The starting design is an antibody Fv set against a KTSC domain-containing protein from a candidate division KSB1 bacterium.

Starting design: VH: QVQLQQPGTELVNPGASLKMSCKTSGYTFTRHHMHWVKQTPGQGLEWIGAINPYDGSTSYSQKFKGKATLTTDTSSSTAYMQLSSLTSEDSAVYYCARAEYNSLAYWGQGTSVTVSS VL: QIVLTQSPSSLAVSVGEKVTLSCKSSQSPPHPLILLLLLAWYQQKSGRSPKLLLHWGYTRASGVPDRFTGSGSGTDFTLTISSVKAEDLAVYYCQQIHKMRITFGGGTKLEIK

Target: MASAILETKIERQPLKSHKLVSAGYDSDTWTFEVELKNGKVFQYYGVPEYIYKLFEEEDAKARFFDEYIKDAGYSFSQVD

Structure prediction before any mutation:
Amino acid sequence: MASAILETKIERQPLKSHKLVSAGYDSDTWTFEVELKNGKVFQYYGVPEYIYKLFEEEDAKARFFDEYIKDAGYSFSQVD
Amino acid sequence: QVQLQQPGTELVNPGASLKMSCKTSGYTFTRHHMHWVKQTPGQGLEWIGAINPYDGSTSYSQKFKGKATLTTDTSSSTAYMQLSSLTSEDSAVYYCARAEYNSLAYWGQGTSVTVSS
Amino acid sequence: QIVLTQSPSSLAVSVGEKVTLSCKSSQSPPHPLILLLLLAWYQQKSGRSPKLLLHWGYTRASGVPDRFTGSGSGTDFTLTISSVKAEDLAVYYCQQIHKMRITFGGGTKLEIK
Repeated sequence: MASAILETKIERQPLKSHKLVSAGYDSDTWTFEVELKNGKVFQYYGVPEYIYKLFEEEDAKARFFDEYIKDAGYSFSQVD
Repeated sequence: QVQLQQPGTELVNPGASLKMSCKTSGYTFTRHHMHWVKQTPGQGLEWIGAINPYDGSTSYSQKFKGKATLTTDTSSSTAYMQLSSLTSEDSAVYYCARAEYNSLAYWGQGTSVTVSS
Repeated sequence: QIVLTQSPSSLAVSVGEKVTLSCKSSQSPPHPLILLLLLAWYQQKSGRSPKLLLHWGYTRASGVPDRFTGSGSGTDFTLTISSVKAEDLAVYYCQQIHKMRITFGGGTKLEIK
């Protein structure tokens, strides 16, 4: 999926996680981006910044992502 | 504009199965979860389950496991719910509703199901 | 399993009065505000589909008048109607989502005297 031209570039930071490789957030567009161990990259839209801040503080990042981002009803797309 | 179109009424016999549709338009079908909700007349809202059309993953209320089956057809942008082994307790209005921002922003008009003898 | 308890179950008020509706979650939050951001409120008028009023606990959906406000923290949430109008006759539901699962409260029926 070649969507980089139409989407906000989001700088990702490496993560320590069994499932997640890196994640980033753009506060201007409320967009959360995550790279998974399988190489896929997803964007989630309309994620409140407070949720991202909690994700940054969370030790169990894969569980937090699943519960409060991936499965929380936000619209999303695969961007890589 | 986002639209969720459901058939208005279904009359079915006890013991039969019913597969009802929720045809969508006005958005990218695979980018949003779809939920199904039961409401018996004069009563509250009862969540049945949800499906992620991107990968087909589902979640069901414990009450509806074995009763409801959720599927999608991405080529027609349509979500389906099948109810099995129908009884009079299944007579209700069934809504499809599309997830948005941790909520259900768009609702179908509902399918009124009557299970008769 | 998450339970949302709404109170009161019904109430009757006059046009122009302030109304506060309660929703309480059985889930223990990992942080004070996270459950609020997972909360939504719906209005359902007789014979119609539910209508989203608020999402993220306090953000009004498009076209919802500013007399509807939401608040809360921890497990306790409120919907306030600052000056009730006759058209506000409805049942109001709170809703929480977790792991694709949705829980609805039992509803509060608002009647206009």

Binder residues are labelled heavy or light and numbered sequentially along each chain; unlabelled residues belong to the target. The heavy chain meets the target's strand at F76 to Q78 and the loop leading into it. The light chain lays a hydrophobic CDR-L1 over helical residues Y50, I51, L54, F64 and Y68, while CDR-L3 reaches the acidic E67 and D71. All structures and binding outcomes here are computed, and none has been measured.

## Mutant 1

Heavy R31 pairs backbones with F76 and rests against F76 and S77, while light H31 touches L54. Does heavy R31M + light H31L do anything to binding at all?

Result: Yes, it weakens predicted binding. No reliable pose emerges, so the contacts cannot explain why. The starting design remains the template, the best so far.

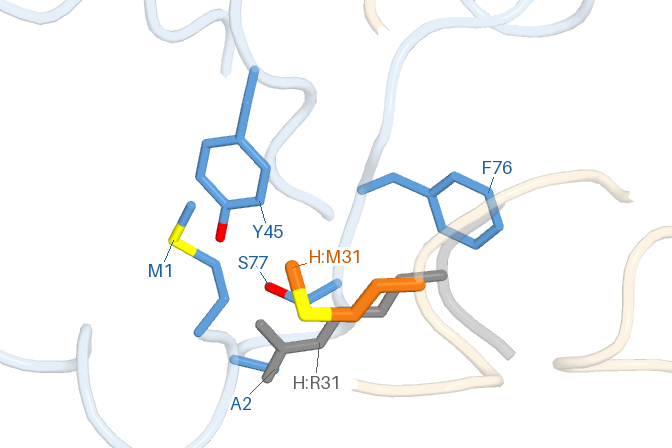
Heavy R31M, with the old side chain gray, the new one orange, and target residues including F76 and S77 blue. Only one of the repeated predictions is pictured each time, with dashes for its possible hydrogen bonds; the description keeps to bonds found in a majority of the models.

## Mutant 2

Heavy Y54 lies against F42, F76 and Q78, hydrogen-bonding to the last, and light H98 touches and hydrogen-bonds to E67. How would heavy Y54L + light H98S change engagement with the target?

Result: Modelled engagement is about the same, and the template stays. Leucine touches only F76 and serine keeps the E67 bond, which may be all these sites need.

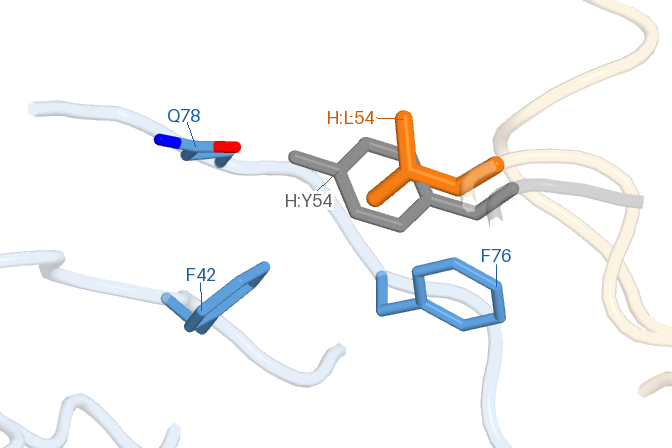
Heavy Y54L beside target F42, F76 and Q78.

## Mutant 3

Heavy H33 touches D71 and F76, and light M100 meets D71 through packing and a backbone bond. Is heavy H33I + light M100H a gain, a loss or a wash?

Result: A predicted loss. The new histidine adds a hydrogen bond to D71, but isoleucine finds no steady partner, and heavy R31 and heavy A99 lose packing. Loosening the heavy chain may outweigh the added bonding.

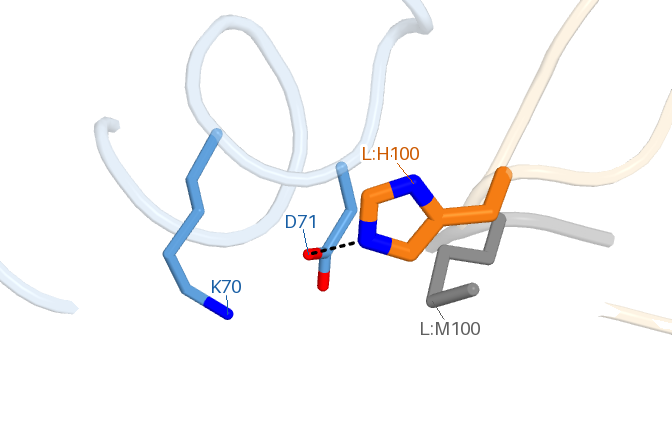
Light M100H beside target K70 and D71.

## Mutant 4

Heavy T30 grazes F76, whereas light I34 nestles among I51, L54, F64 and Y68. What happens to affinity with heavy T30E + light I34V?

Result: Predicted affinity holds steady, and neither change is kept. Glutamate stays peripheral and valine reaches only Y68, so a smaller branched side chain seems tolerable here.

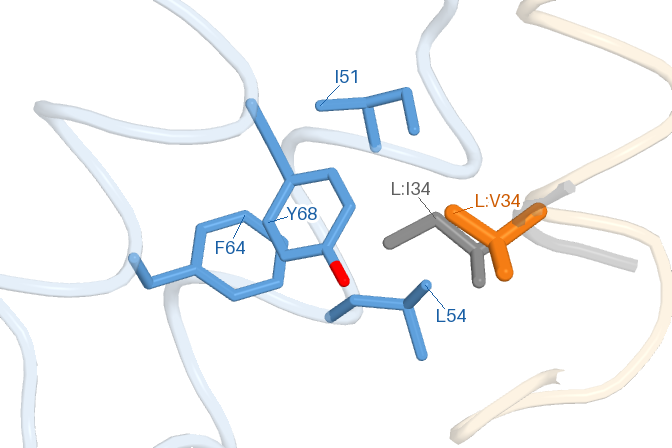
Light I34V with target I51, L54, F64 and Y68.

## Mutant 5

Light I34 occupies that hydrophobic patch, and light H98 bonds to E67. Does light I34Y + light H98N affect binding?

Result: Yes, predicted binding is far weaker, with no dependable pose. Tyrosine may be too bulky or polar for the patch, although the asparagine could also contribute.

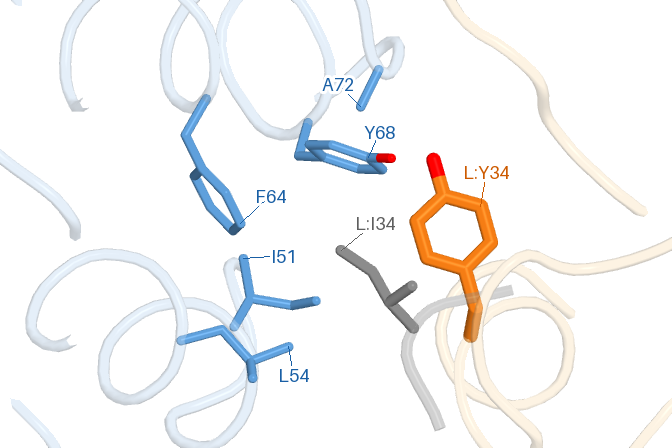
Light I34Y with target I51, L54, F64, Y68 and A72.

## Mutant 6

How would light I34W alone, enlarging the side chain that meets I51, L54, F64 and Y68, alter engagement?

Result: It weakens modelled engagement. Tryptophan keeps the rest of the patch but misses I51, and light I97 comes off A72. The broad ring probably fits less well than a compact aliphatic group.

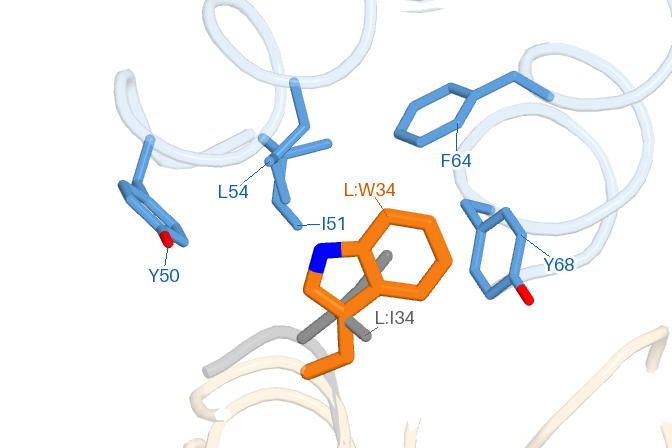
Light I34W with target Y50, I51, L54, F64 and Y68.

## Mutant 7

Heavy N102, in CDR-H3, hydrogen-bonds to Y74. A quick check on heavy N102V: gain, loss or wash?

Result: A predicted gain, and this becomes the template. Valine lies against A72 and Y74 and bonds backbone to backbone with A72. Heavy Y101 gains a backbone bond to G73, and light W56 reaches W30. A small nonpolar side chain apparently lets the two loops settle together.

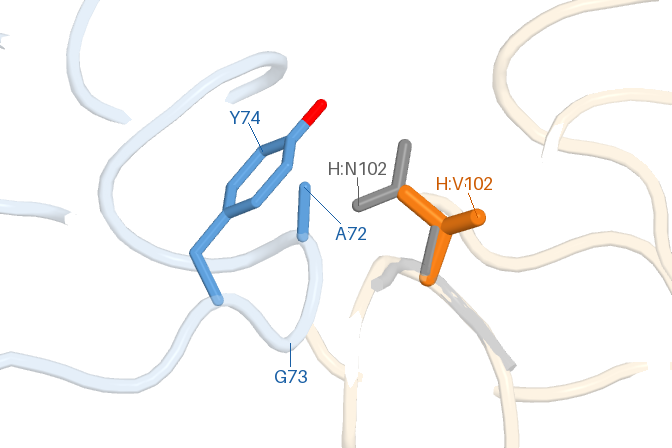
Heavy N102V beside target A72, G73 and Y74.

## Mutant 8

Heavy H32, in CDR-H1, rests against S75. What happens to affinity when heavy H32W is introduced?

Result: Predicted affinity falls sharply. Tryptophan still touches S75, but heavy R31 loses its packing on F76 and S77, and heavy A99 leaves G73. The larger ring may prop its neighbours away from the target.

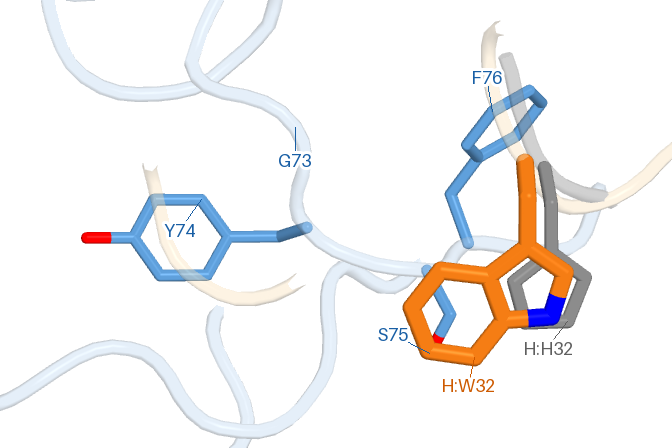
Heavy H32W along target G73 to F76.

## Mutant 9

Light L33, in CDR-L1, leans on Y50. Does light L33F make any difference to binding?

Result: Not really, it is predicted to be neutral and is not kept. Phenylalanine also meets Y50, suggesting that either hydrophobic side chain serves.

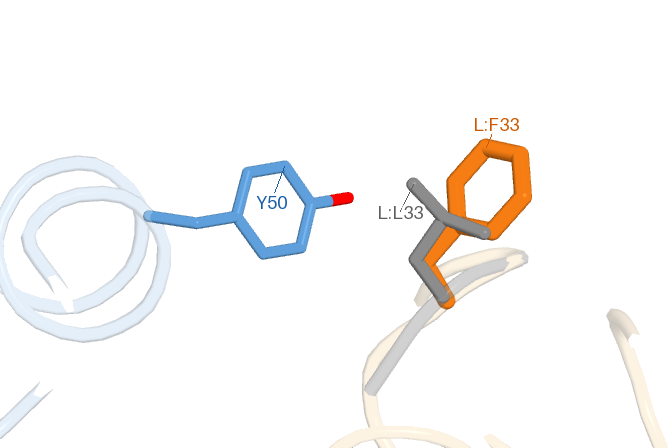
Light L33F beside target Y50.

## Mutant 10

Heavy E100 only brushes G73, while heavy Y101 touches G46 and shares a backbone bond with G73. How would heavy E100D + heavy Y101L change engagement?

Result: It strengthens modelled engagement, and both changes join the template. Aspartate hydrogen-bonds to the backbones of G73 and S75, leucine preserves the tyrosine's contacts, and heavy Y54 gains packing against Q78. The shorter acid may suit this close approach, though neither change is tested alone.

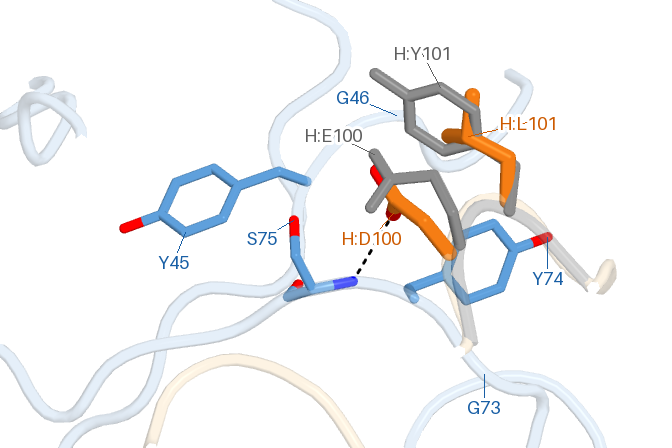
Heavy E100D + heavy Y101L with target Y45, G46 and G73 to S75.

## Mutant 11

Heavy A99 touches G73, and light P29 has no consistent partner. Is heavy A99I + light P29N a gain, a loss or a wash?

Result: A computed gain, and both are carried forward. Isoleucine stays on G73, and asparagine hydrogen-bonds to Y68. Heavy L101 and light W56 now press on Y74, while heavy V102 gives up its A72 packing and takes over from heavy D100 in bonding to the G73 backbone. Either the new polar contact or a closer fit around Y74 could be responsible.

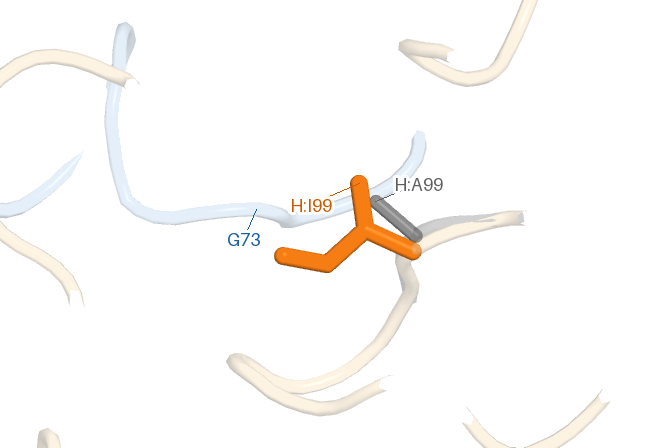
Heavy A99I beside target G73.

## Mutant 12

Heavy R31 lies along F76 and S77, and heavy H33 also touches F76. What does heavy R31N + heavy H33Y do to affinity?

Result: Predicted affinity drops steeply. Both new residues touch F76, and asparagine even adds a hydrogen bond to its backbone. Packing on S77 is lost, but the contacts do not readily explain so large a fall.

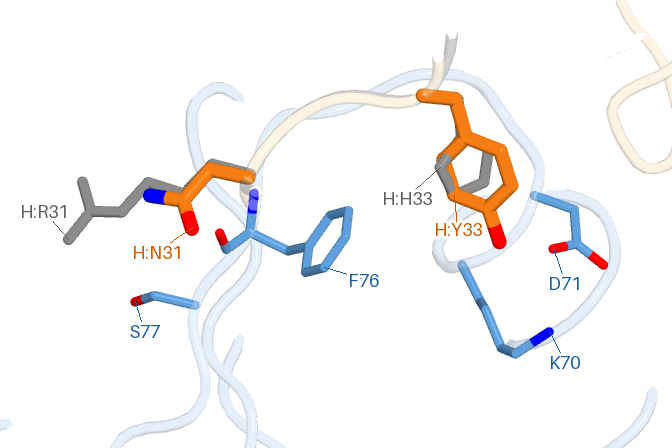
Heavy R31N + heavy H33Y with target K70, D71, F76 and S77.

## Mutant 13

Heavy I99 sits on G73, and light K99 forms a salt bridge with E67. Does heavy I99F + light K99D do anything to binding?

Result: Yes, it greatly weakens predicted binding. Aspartate makes a backbone bond with D71 but forfeits the salt bridge and brings like charges together. Phenylalanine extends to Y74, while heavy R31 loses its hold on the strand. Repulsion and crowding may both contribute.

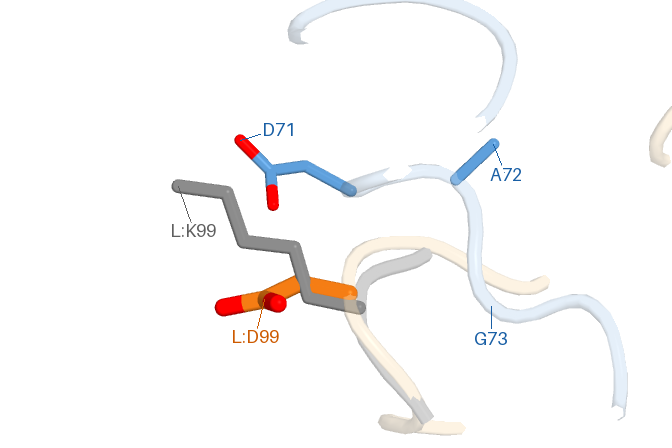
Light K99D near target D71, A72 and G73, with the old binder laid onto the new pose.

## Mutant 14

Heavy R31 holds the strand at F76 and S77, and light I34 sits in the helical patch. How would heavy R31Y + light I34K affect engagement?

Result: Modelled engagement is far weaker, and the pose is uncertain. Burying a charge among hydrophobic residues is a plausible cost, but it cannot be separated from replacing the arginine.

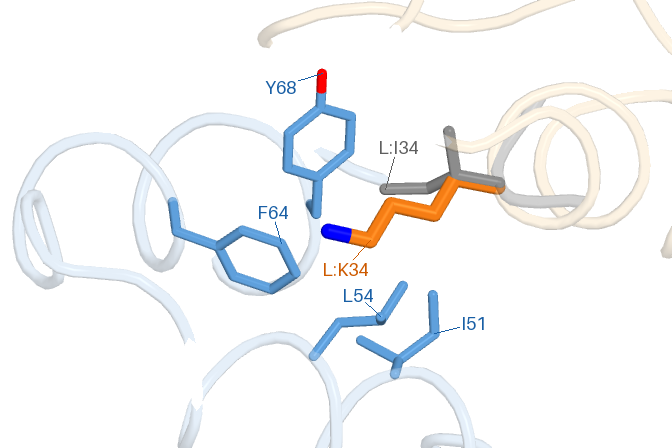
Light I34K with target I51, L54, F64 and Y68, the mutant laid onto the template's pose.

## Mutant 15

Heavy R31 rests on F76 and S77, and light I97 covers A72. Heavy R31G + light I97M: gain, loss or wash?

Result: A large predicted loss. Methionine still meets A72, but glycine retains only the backbone bond to F76. Elsewhere, heavy L101 leaves Y74, light I34 leaves L54, and light H98 loses its E67 bond. Backbone pairing alone may be too little to steady the binder on the strand, though methionine could share the blame.

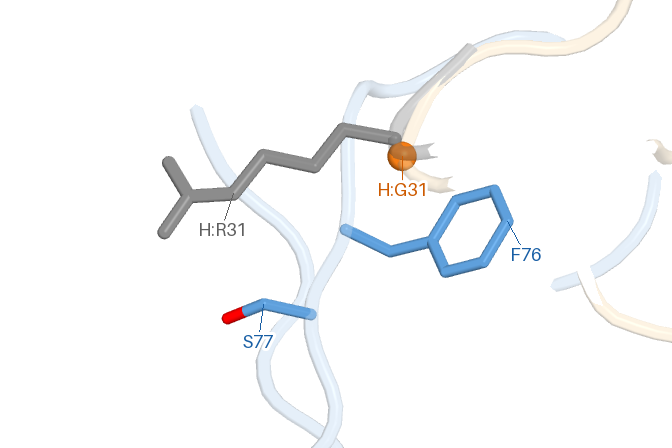
Heavy R31G beside target F76 and S77.

## Mutant 16

Light L33 touches Y50, and light I97 touches A72. What happens to affinity with light L33F + light I97S?

Result: Predicted affinity falls a long way. Phenylalanine has no stable contact, serine only skims A72 and G73, and packing around Y74 thins. Since light L33F is neutral on an earlier template, losing the hydrophobic cover on A72 is the likelier cause.

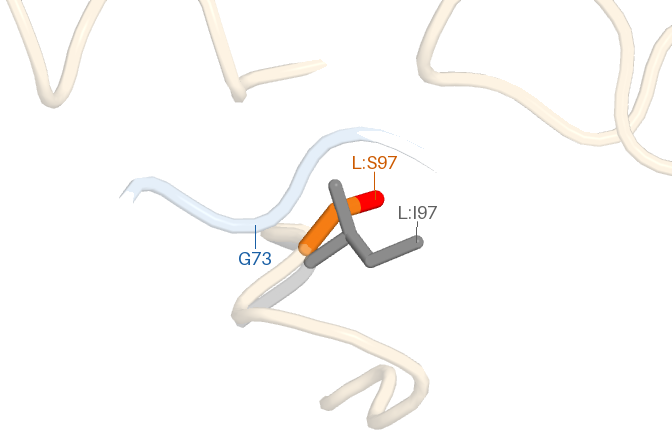
Light I97S near target G73, with the old binder laid onto the new pose.

## Mutant 17

Light W56, in CDR-L2, spans G46, P48 and Y74 and hydrogen-bonds to Y74. Does light W56D matter to binding?

Result: Yes, predicted binding is much weaker, so the template stands. Aspartate makes no lasting contact, and heavy L101 slips off Y74. A short, charged group presumably cannot replace the broad indole surface.

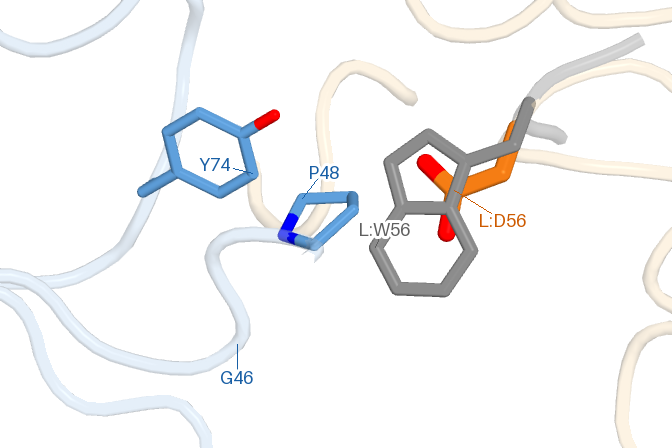
Light W56D with target G46, P48 and Y74.

## What the target favors

The best design is mutant 11, carrying heavy A99I + heavy E100D + heavy Y101L + heavy N102V + light P29N. It is predicted to bind far better than the start, with a confidently modelled interface.

Final design: VH: QVQLQQPGTELVNPGASLKMSCKTSGYTFTRHHMHWVKQTPGQGLEWIGAINPYDGSTSYSQKFKGKATLTTDTSSSTAYMQLSSLTSEDSAVYYCARIDLVSLAYWGQGTSVTVSS VL: QIVLTQSPSSLAVSVGEKVTLSCKSSQSNPHPLILLLLLAWYQQKSGRSPKLLLHWGYTRASGVPDRFTGSGSGTDFTLTISSVKAEDLAVYYCQQIHKMRITFGGGTKLEIK

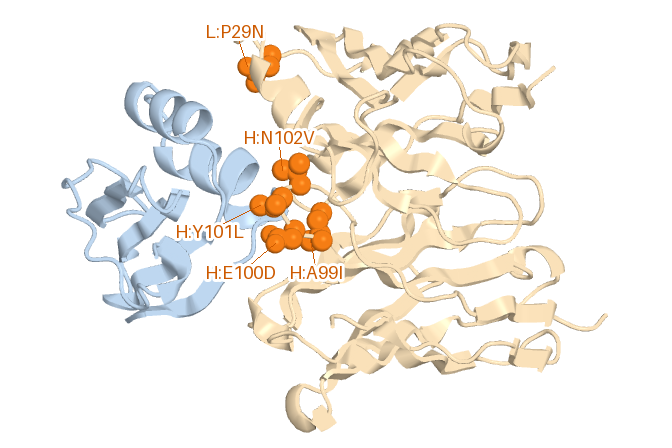
The final complex, with the target pale blue, the binder pale orange and the changed side chains as orange spheres.

The predictions favor a CDR-H3 that fits closely against G73 to S75, combining backbone hydrogen bonds with aliphatic packing. Valine at heavy 102 helps by itself. Heavy I99, heavy D100, heavy L101 and the bond from light N29 to Y68 are supported only as parts of paired changes.

Around that centre, they favor tryptophan at light 56 and a compact aliphatic residue at light 34. Paired changes also suggest keeping arginine at heavy 31 along the strand, histidine at heavy 33, a hydrophobic residue at light 97 and a positive charge at light 99 facing E67. Heavy 54, light 33 and light 98 appear to accept some replacements that preserve a contact.

The clearest things to avoid are tryptophan at heavy 32 or light 34 and aspartate at light 56. Charge in the helical hydrophobic patch and an acid beside E67 and D71 also look unfavorable.